# Designing a nanobody against a WYL domain-containing protein

The target is a WYL domain-containing protein from Prochlorothrix hollandica.

Target sequence: MDTLEVELLLQGSLAFRYRSKGNQDLSVVWDEHQPIKRVIRRTHSLFWLFREVRAYGLDCYIGGPSLVRDRFVAETRSLLAQYESTEVEI

Starting nanobody, numbered sequentially rather than by an antibody scheme: QVQLQESGGGLVQAGGSLRLSCAASGYTYSSEQFGWYRQAPGKEREFVAAINSDGDTDYADSVKGRFTISRDNAKNTVYLQMNSLKPEDTAVYYCAAWVRGVGIYTYWGQGTQVTVSS

Predicted starting complex, target first:
């Protein structure tokens, strides 16, 4: 995978404190259609991107592309399913 | 869902002040972010100010030092104090709210006209 441009939408204190990641962040601006911080990220690695997004918790939403968001959702569902299906023998 | 109603617009001389209000109804959320936007005739809508539930604020460069966004959570109301108004501030001012839910939802008010005469 060469590169992808991914839209990240930031809320909470993250929206106000987020600092550009240098060349990776093509744009870091308040969105013109909603009061949320919009980041356009060029990434070579969805693994590292998803690690960062997970670290932000609910303060970060993957706006697009839909393929990237759908993969993130699928991976997150698998993680959730692992914990929900686990039984503890007593 | 959320309804937003702006008020406080009007005609004011350059150098004057106005305070806009945005009353939110329908429900209250601690995670809501509010913003003020404006649109002058023949121009694109532009960001003016934002505030989160913790009281963090940010402003467009063109209004920094002159405008102040604030909120009163008890009244579900967001304010924009506009000082040292210029003719260039003439626009319809819109309140906007981002509300987390299924996807990203933004709610808009109907707008209030601000006219600054020289």
């Amino acid at each position: 995978m060469d590169t992808l441009e991914v839209e990240l939408l930031l809320q909470g204190s993250l929206a106000f404190r987020y600092r550009s990641k240098g060349n990776q962040d093509l744009s870091v601006v308040w969105d013109e259609h909603q009061p949320i911080k919009r980041v356009i990220r060029r990434t070579h690695s969805l693994f590292w991107l998803f690690r960062e997004v997970r670290a932000y918790g609910l303060d970060c939403y993957i706006g697009g592309p839909s393929l990237v968001r759908d993969r993130f959702v699928a991976e997150t569902r698998s993680l959730l399913a692992q914990y929900e299906s686990t039984e503890v023998e007593i | 869902q959320v309804q937003l109603q702006e008020s406080g617009g009007g005609l004011v001389q350059a150098g004057g002040s106005l305070r806009l209000s945005c009353a939110a109804s329908g429900y209250t959320y601690s995670s809501e972010q509010f913003g003020w936007y404006r649109q002058a005739p023949g121009k694109e809508r532009e960001f003016v100010a934002a505030i989160n539930s913790d009281g963090d604020t940010d402003y467009a460069d063109s209004v920094k030092g002159r405008f102040t966004i604030s909120r009163d959570n008890a009244k579900n109301t967001v304010y924009l104090q506009m000082n040292s108004l210029k003719p260039e501030d003439t626009a319809v001012y819109y309140c906007a709210a981002w509300v987390r839910g299924v996807g990203i939802y933004t709610y808009w008010g109907q707008g209030t006209q601000v006219t600054v005469s020289s």

All structures and effects on binding described here are computed predictions, with no laboratory measurement behind them.

## The CDR1 and CDR2 face

Does G35E make the starting binder, our first reference, bind better? No, it is predicted to bind far worse. The binder's G35, in CDR1, only grazes the target's P35, and with glutamate no reliable pose emerges. There is probably little room here for a long, charged side chain.

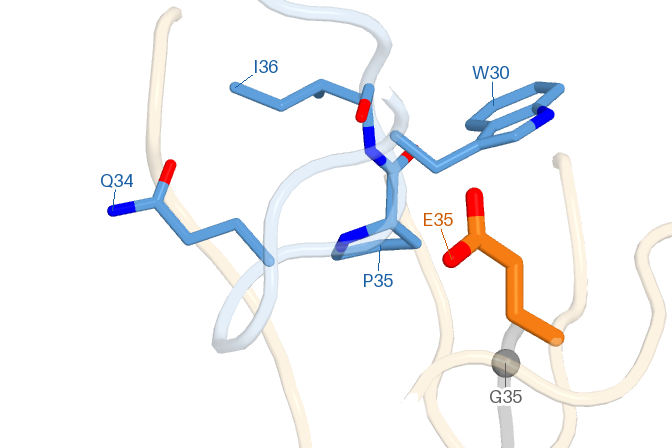
G35E beside target W30, Q34, P35 and I36, with the old side chain gray, the new one orange and target residues blue. Throughout, dashed lines are the polar contacts of just the one model drawn; the discussion ignores those that don't recur across predictions.

Would Q33G+A50S+D58M give a stronger or weaker binder? Much weaker, by prediction. In the reference, CDR1's Q33 hydrogen-bonds to the backbone of target G12 and P35, while CDR2's A50 and D58 lie against target F16 and W30. The variant has no dependable pose, and the blame cannot be divided among its mutations.

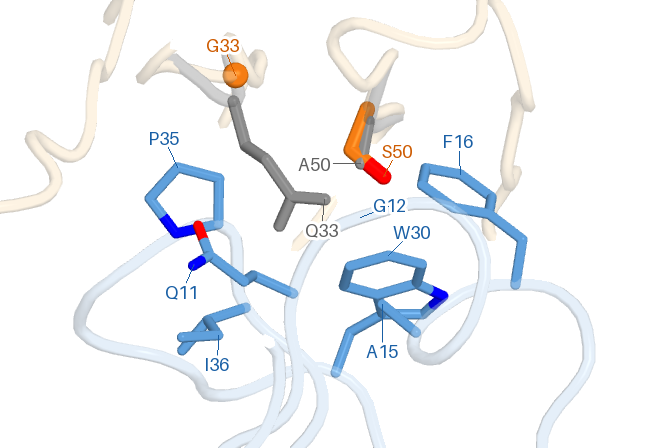
Q33G and A50S, laid onto the reference pose, near target Q11, G12, F16, W30 and P35.

True or false: S31V+F34H+D58T binds less tightly than the reference. True, and by a wide predicted margin. The binder's S31 and F34 hardly engage the target, whereas its D58 hydrogen-bonds to target W30. Losing that bond could matter, as could disturbing the fold at F34, but no trustworthy pose is available to decide.

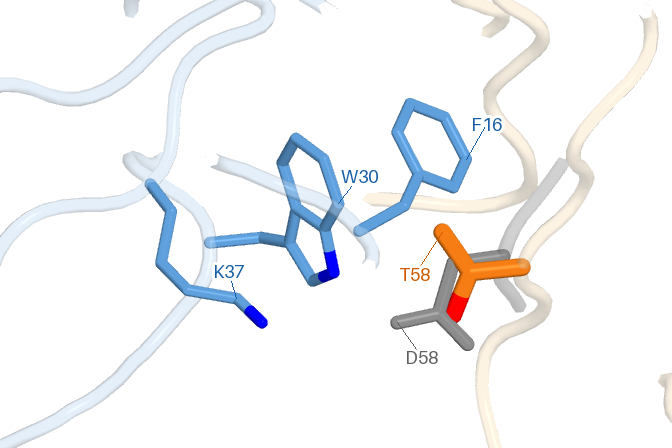
D58T near target F16, W30 and K37.

## The loops around target Q11, F16 and P35

What is the expected effect of W98T? It is expected to enhance binding, and this design becomes the reference. Tryptophan in CDR3 rests on target Q11, P35 and I36, while threonine keeps the P35 contact. Since less contact does better, the bulky ring may have been an awkward fit.

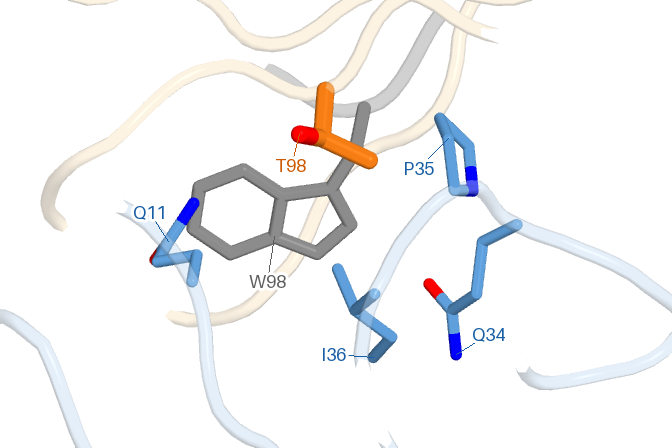
W98T near target Q11, P35 and I36.

Does N52D help or hurt? It hurts predicted binding badly, so the reference stays. This CDR2 residue still lies on target F16 and even gains a hydrogen bond to target S13. The contacts do not explain the loss.

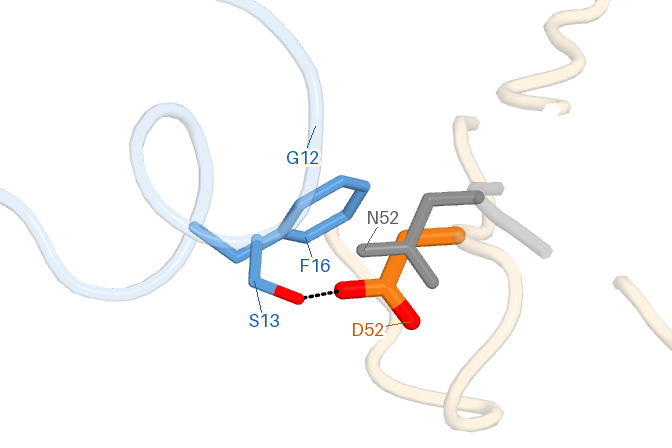
N52D near target G12, S13 and F16.

Does Q33I+N52D+D54E strengthen, weaken or preserve binding? It strengthens it, by the computed estimate, and all three mutations enter the reference. The binder's I33 trades glutamine's backbone hydrogen bonds for packing against target Q11, F16, W30 and P35, a largely nonpolar patch that should suit isoleucine. D52 stays on target F16, and the longer E54 reaches target R17 to form a salt bridge. No mutation can claim the gain alone, but N52D, harmful by itself, is acceptable in this company.

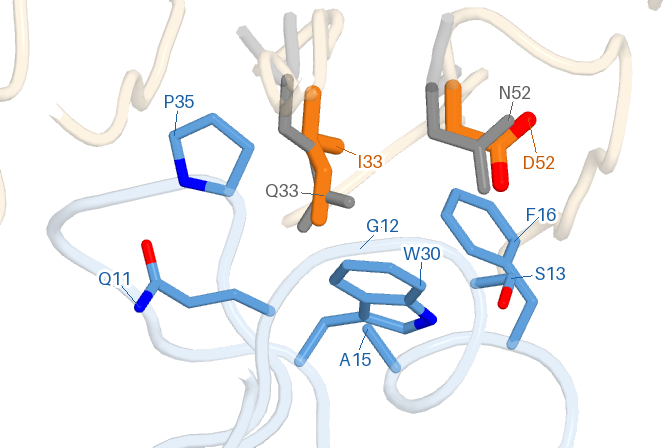
Q33I and N52D near target Q11, S13, F16, W30 and P35.

Does G35T+D56R+T98V improve binding? No, predicted binding falls sharply. The binder's D56 had a salt bridge with target R17. Arginine puts like charges together there, and binder E54 loses its bridge too. T35 now presses on target P35 while binder I33 and A96 lose hold of it, and V98 gives up target I36. Repulsion and crowding are both plausible causes.

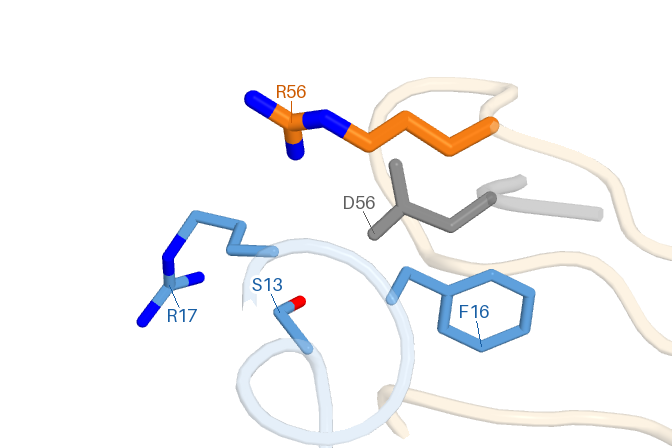
D56R near target S13, F16 and R17.

Would I33K make a stronger or weaker binder? Far weaker, according to the prediction, which finds no convincing pose. The binder's isoleucine sits against target F16, W30 and P35, where burying lysine's charge is probably costly.

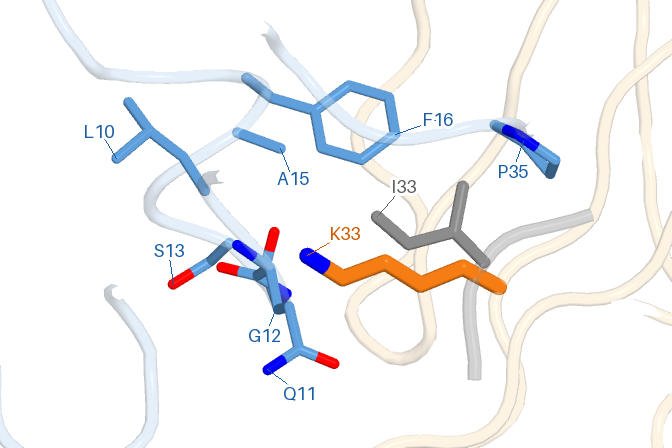
I33K, laid onto the reference pose, near target Q11, G12, F16 and P35.

True or false: D58M binds less tightly than the reference. True, it is modelled as much weaker. Methionine still contacts target F16 and W30 but cannot keep aspartate's hydrogen bond to W30. This single mutation suggests that packing cannot replace the polar interaction, in line with both earlier designs that removed binder D58.

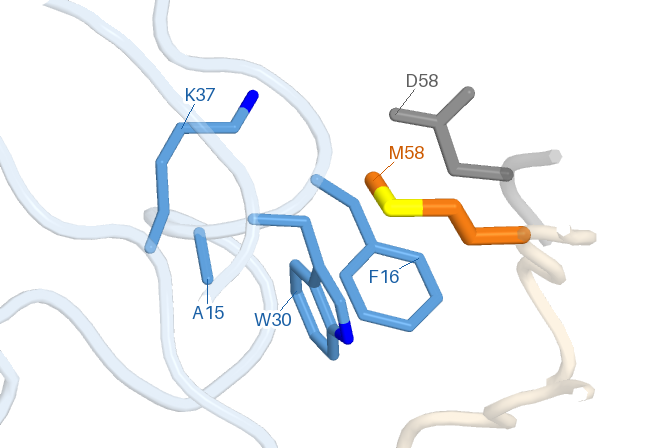
D58M near target F16, W30 and K37.

What should we expect from I33L+D52N+T98Y? Greatly diminished binding is expected. The binder's L33 misses target W30, and N52 remains on target F16. Y98 gains a hydrogen bond to target Q11 but loses I36, while binder I104 leaves Q11. Looser packing may contribute, though these changes seem modest for so large a drop.

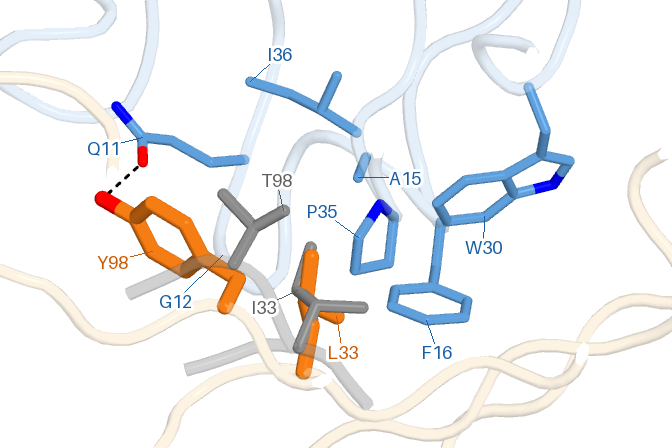
I33L and T98Y near target Q11, F16, W30, P35 and I36.

Does S53K+T98Y+I104P help or hurt? Neither: predicted binding is about level, and the reference is retained. Binder position 53 makes no lasting contact before or after. Y98 hydrogen-bonds to target Q11 and this time keeps I36, while P104 abandons isoleucine's contacts with target Q11, I36 and Y61. Gains and losses may cancel, and a large ring at 98 is evidently not always harmful.

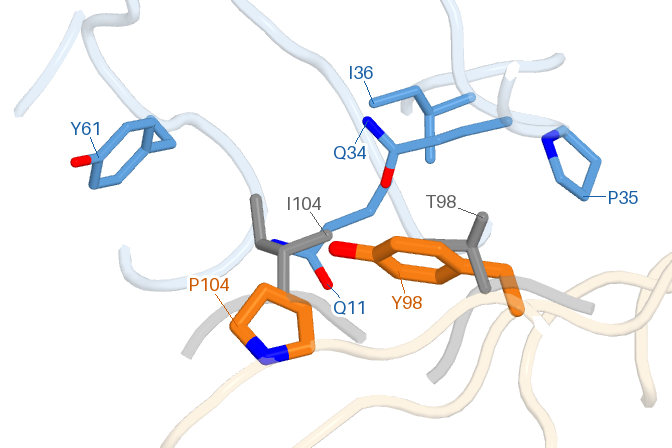
T98Y and I104P near target Q11, P35, I36 and Y61.

What is the best estimate for I33T+D52Q+I104T: stronger, weaker or unchanged binding? Weaker, by this estimate. The binder's T33 retains only target F16 from isoleucine's patch. Q52 spreads onto target G12 and S13, T104 touches target L9 and Y61, and binder E54 loses its salt bridge. Underfilling the patch at 33 is one possible cause.

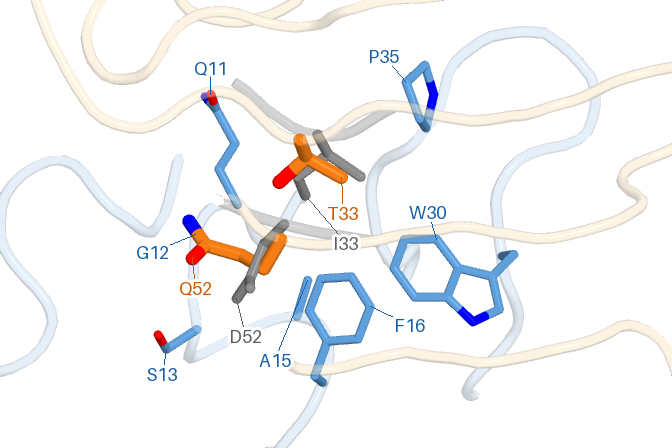
I33T and D52Q near target G12, S13, F16, W30 and P35.

Does I33L+D52W+T57A make the binder hold more tightly? No, computed binding stays about the same, so the reference stands. Here the binder's L33 keeps all of isoleucine's partners, including target W30, and position 57 still only brushes target F16. W52 covers target G12, S13 and F16, perhaps offsetting the lost salt bridge from binder E54. Leucine at 33 can therefore work, depending on the accompanying mutations.

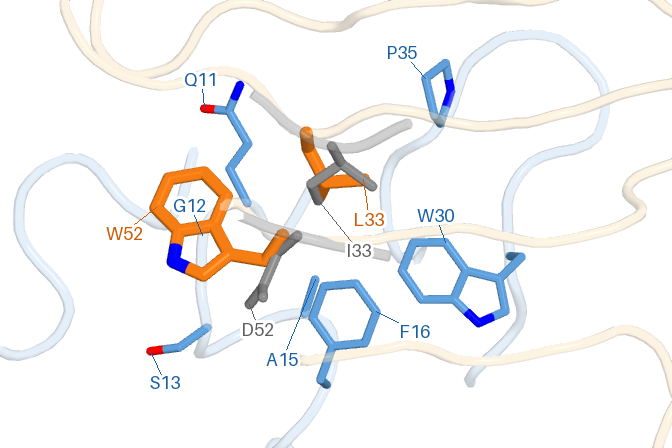
I33L and D52W near target G12, S13, F16, W30 and P35.

Would I33Y+I51F+A97L be stronger or weaker? Much weaker in the prediction, with no credible pose. The binder's I51 and A97 scarcely meet the target, whereas its I33 is closely surrounded. Tyrosine may be too big there, but all three side chains grow, so the cause is uncertain.

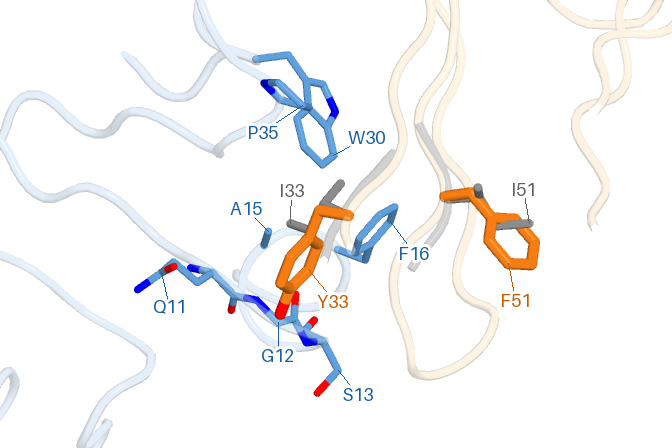
I33Y and I51F, laid onto the reference pose, near target Q11, F16, W30 and P35.

True or false: I33F binds less tightly than the reference. True, predicted binding is far weaker, and the pose is again unresolved. Phenylalanine is hydrophobic like isoleucine, so shape is the likely problem: the space beside target F16, W30 and P35 seems unable to take a rigid ring.

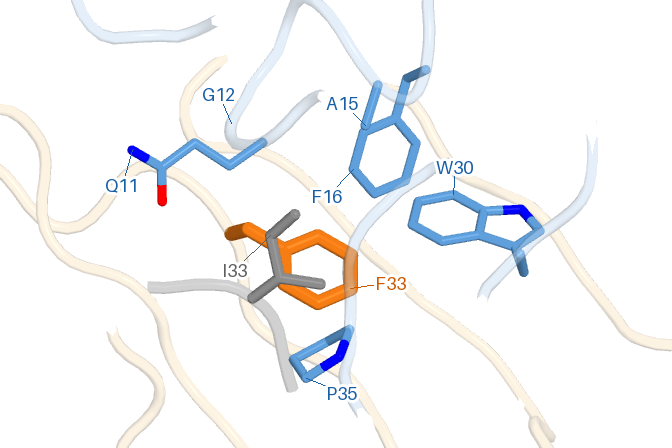
I33F near target Q11, F16, W30 and P35.

## CDR3 and CDR1 along target Q34 and P35

What effect is expected from I51F+A96G+T106Q? It is expected to diminish binding. The binder's F51 stays marginal to the interface. In CDR3, G96 lacks the methyl group that rested on target P35, and Q106 touches target Q34 without threonine's hydrogen bond. New contacts from binder W108 to both residues apparently do not compensate.

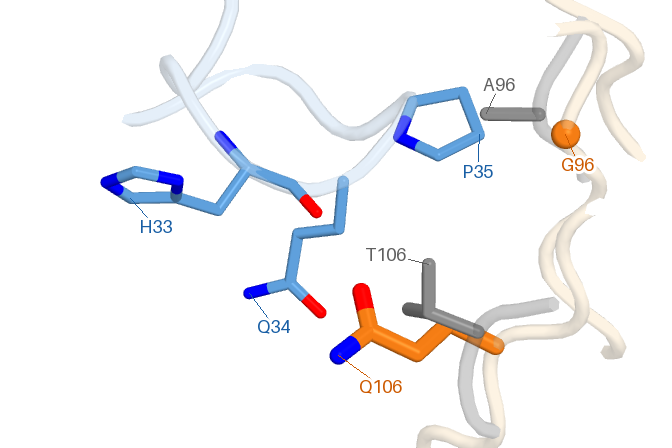
T106Q and A96G near target H33, Q34 and P35.

Does F34R+G35R+T106K help or hurt? It hurts predicted binding severely, and no pose can be trusted. Binder F34 and G35 only skim target P35, and binder T106 hydrogen-bonds to target Q34. Long, positive side chains could crowd this region or upset the nanobody's core, but their effects cannot be separated.

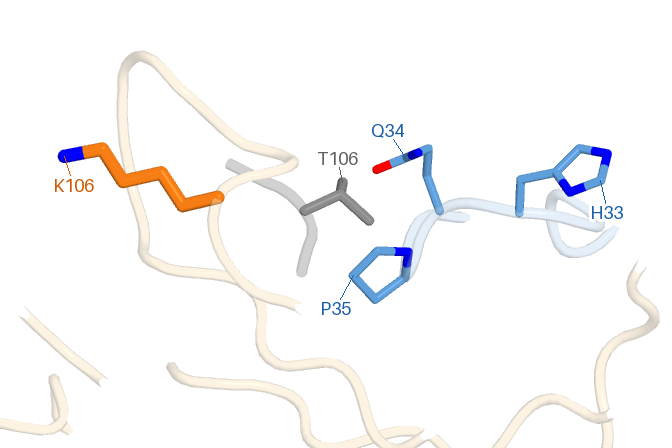
T106K near target H33, Q34 and P35.

Does G35A+T98N+V102Y strengthen, weaken or preserve binding? It strengthens it, by this estimate, and becomes the reference. The binder's N98 keeps target P35 and I36 and adds a hydrogen bond to Q11, much as tyrosine can but with less bulk. A35 still only grazes target P35, and position 102 has no steady contact either way. Elsewhere, binder D52 gains a hydrogen bond to target S13. N98 is a plausible contributor, although it is never tested alone.

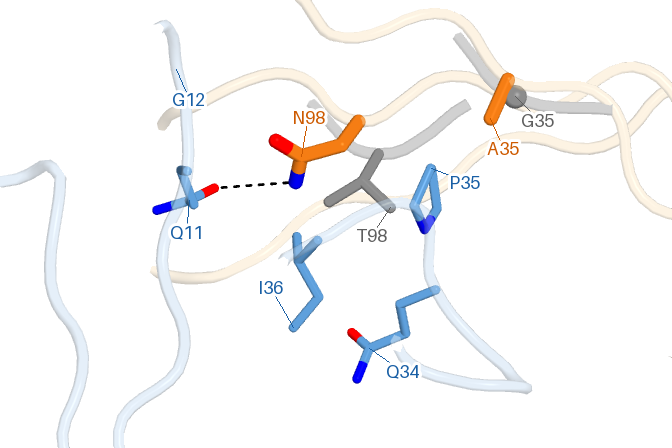
T98N and G35A near target Q11, P35 and I36.

## What the target wants from a binder

The best design overall carries Q33I+G35A+N52D+D54E+W98N+V102Y. It is predicted to bind far better than the start, with a confidently modelled interface.

Its sequence: QVQLQESGGGLVQAGGSLRLSCAASGYTYSSEIFAWYRQAPGKEREFVAAIDSEGDTDYADSVKGRFTISRDNAKNTVYLQMNSLKPEDTAVYYCAANVRGYGIYTYWGQGTQVTVSS

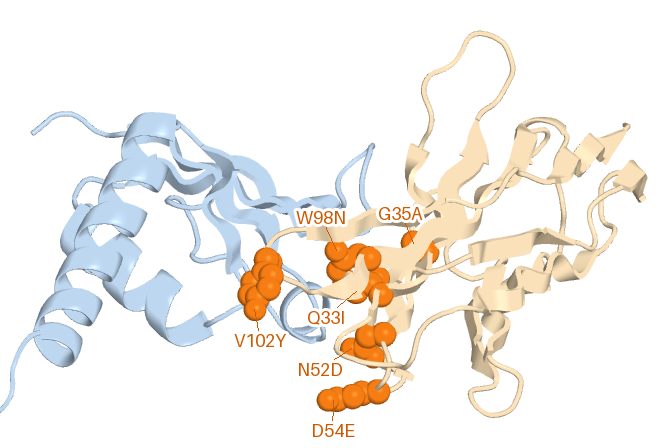
The whole final complex, with the target pale blue, the binder pale orange and side chains that differ from the start as orange spheres.

The predictions favor a medium-sized aliphatic side chain, preferably isoleucine, at binder position 33, against target F16, W30 and P35. They also favor an acidic CDR2, with E54 and D56 pairing with target R17, and D58 hydrogen-bonding to target W30 and pairing with K37. Position 52 accepts varied side chains on target F16, depending on the rest of the design.

Around target Q11, Q34 and P35, the favored binder residues are compact: glycine or alanine at 35, alanine at 96, asparagine or threonine at 98, and threonine at 106. The binder's framework Y37 and F47 and its CDR3 R100 also contact the target, but are never varied.

The clearest things to avoid, by prediction, are lysine or an aromatic ring at binder position 33, anything larger than alanine at 35, the loss of aspartate at 58 and, less certainly, a positive charge facing target R17.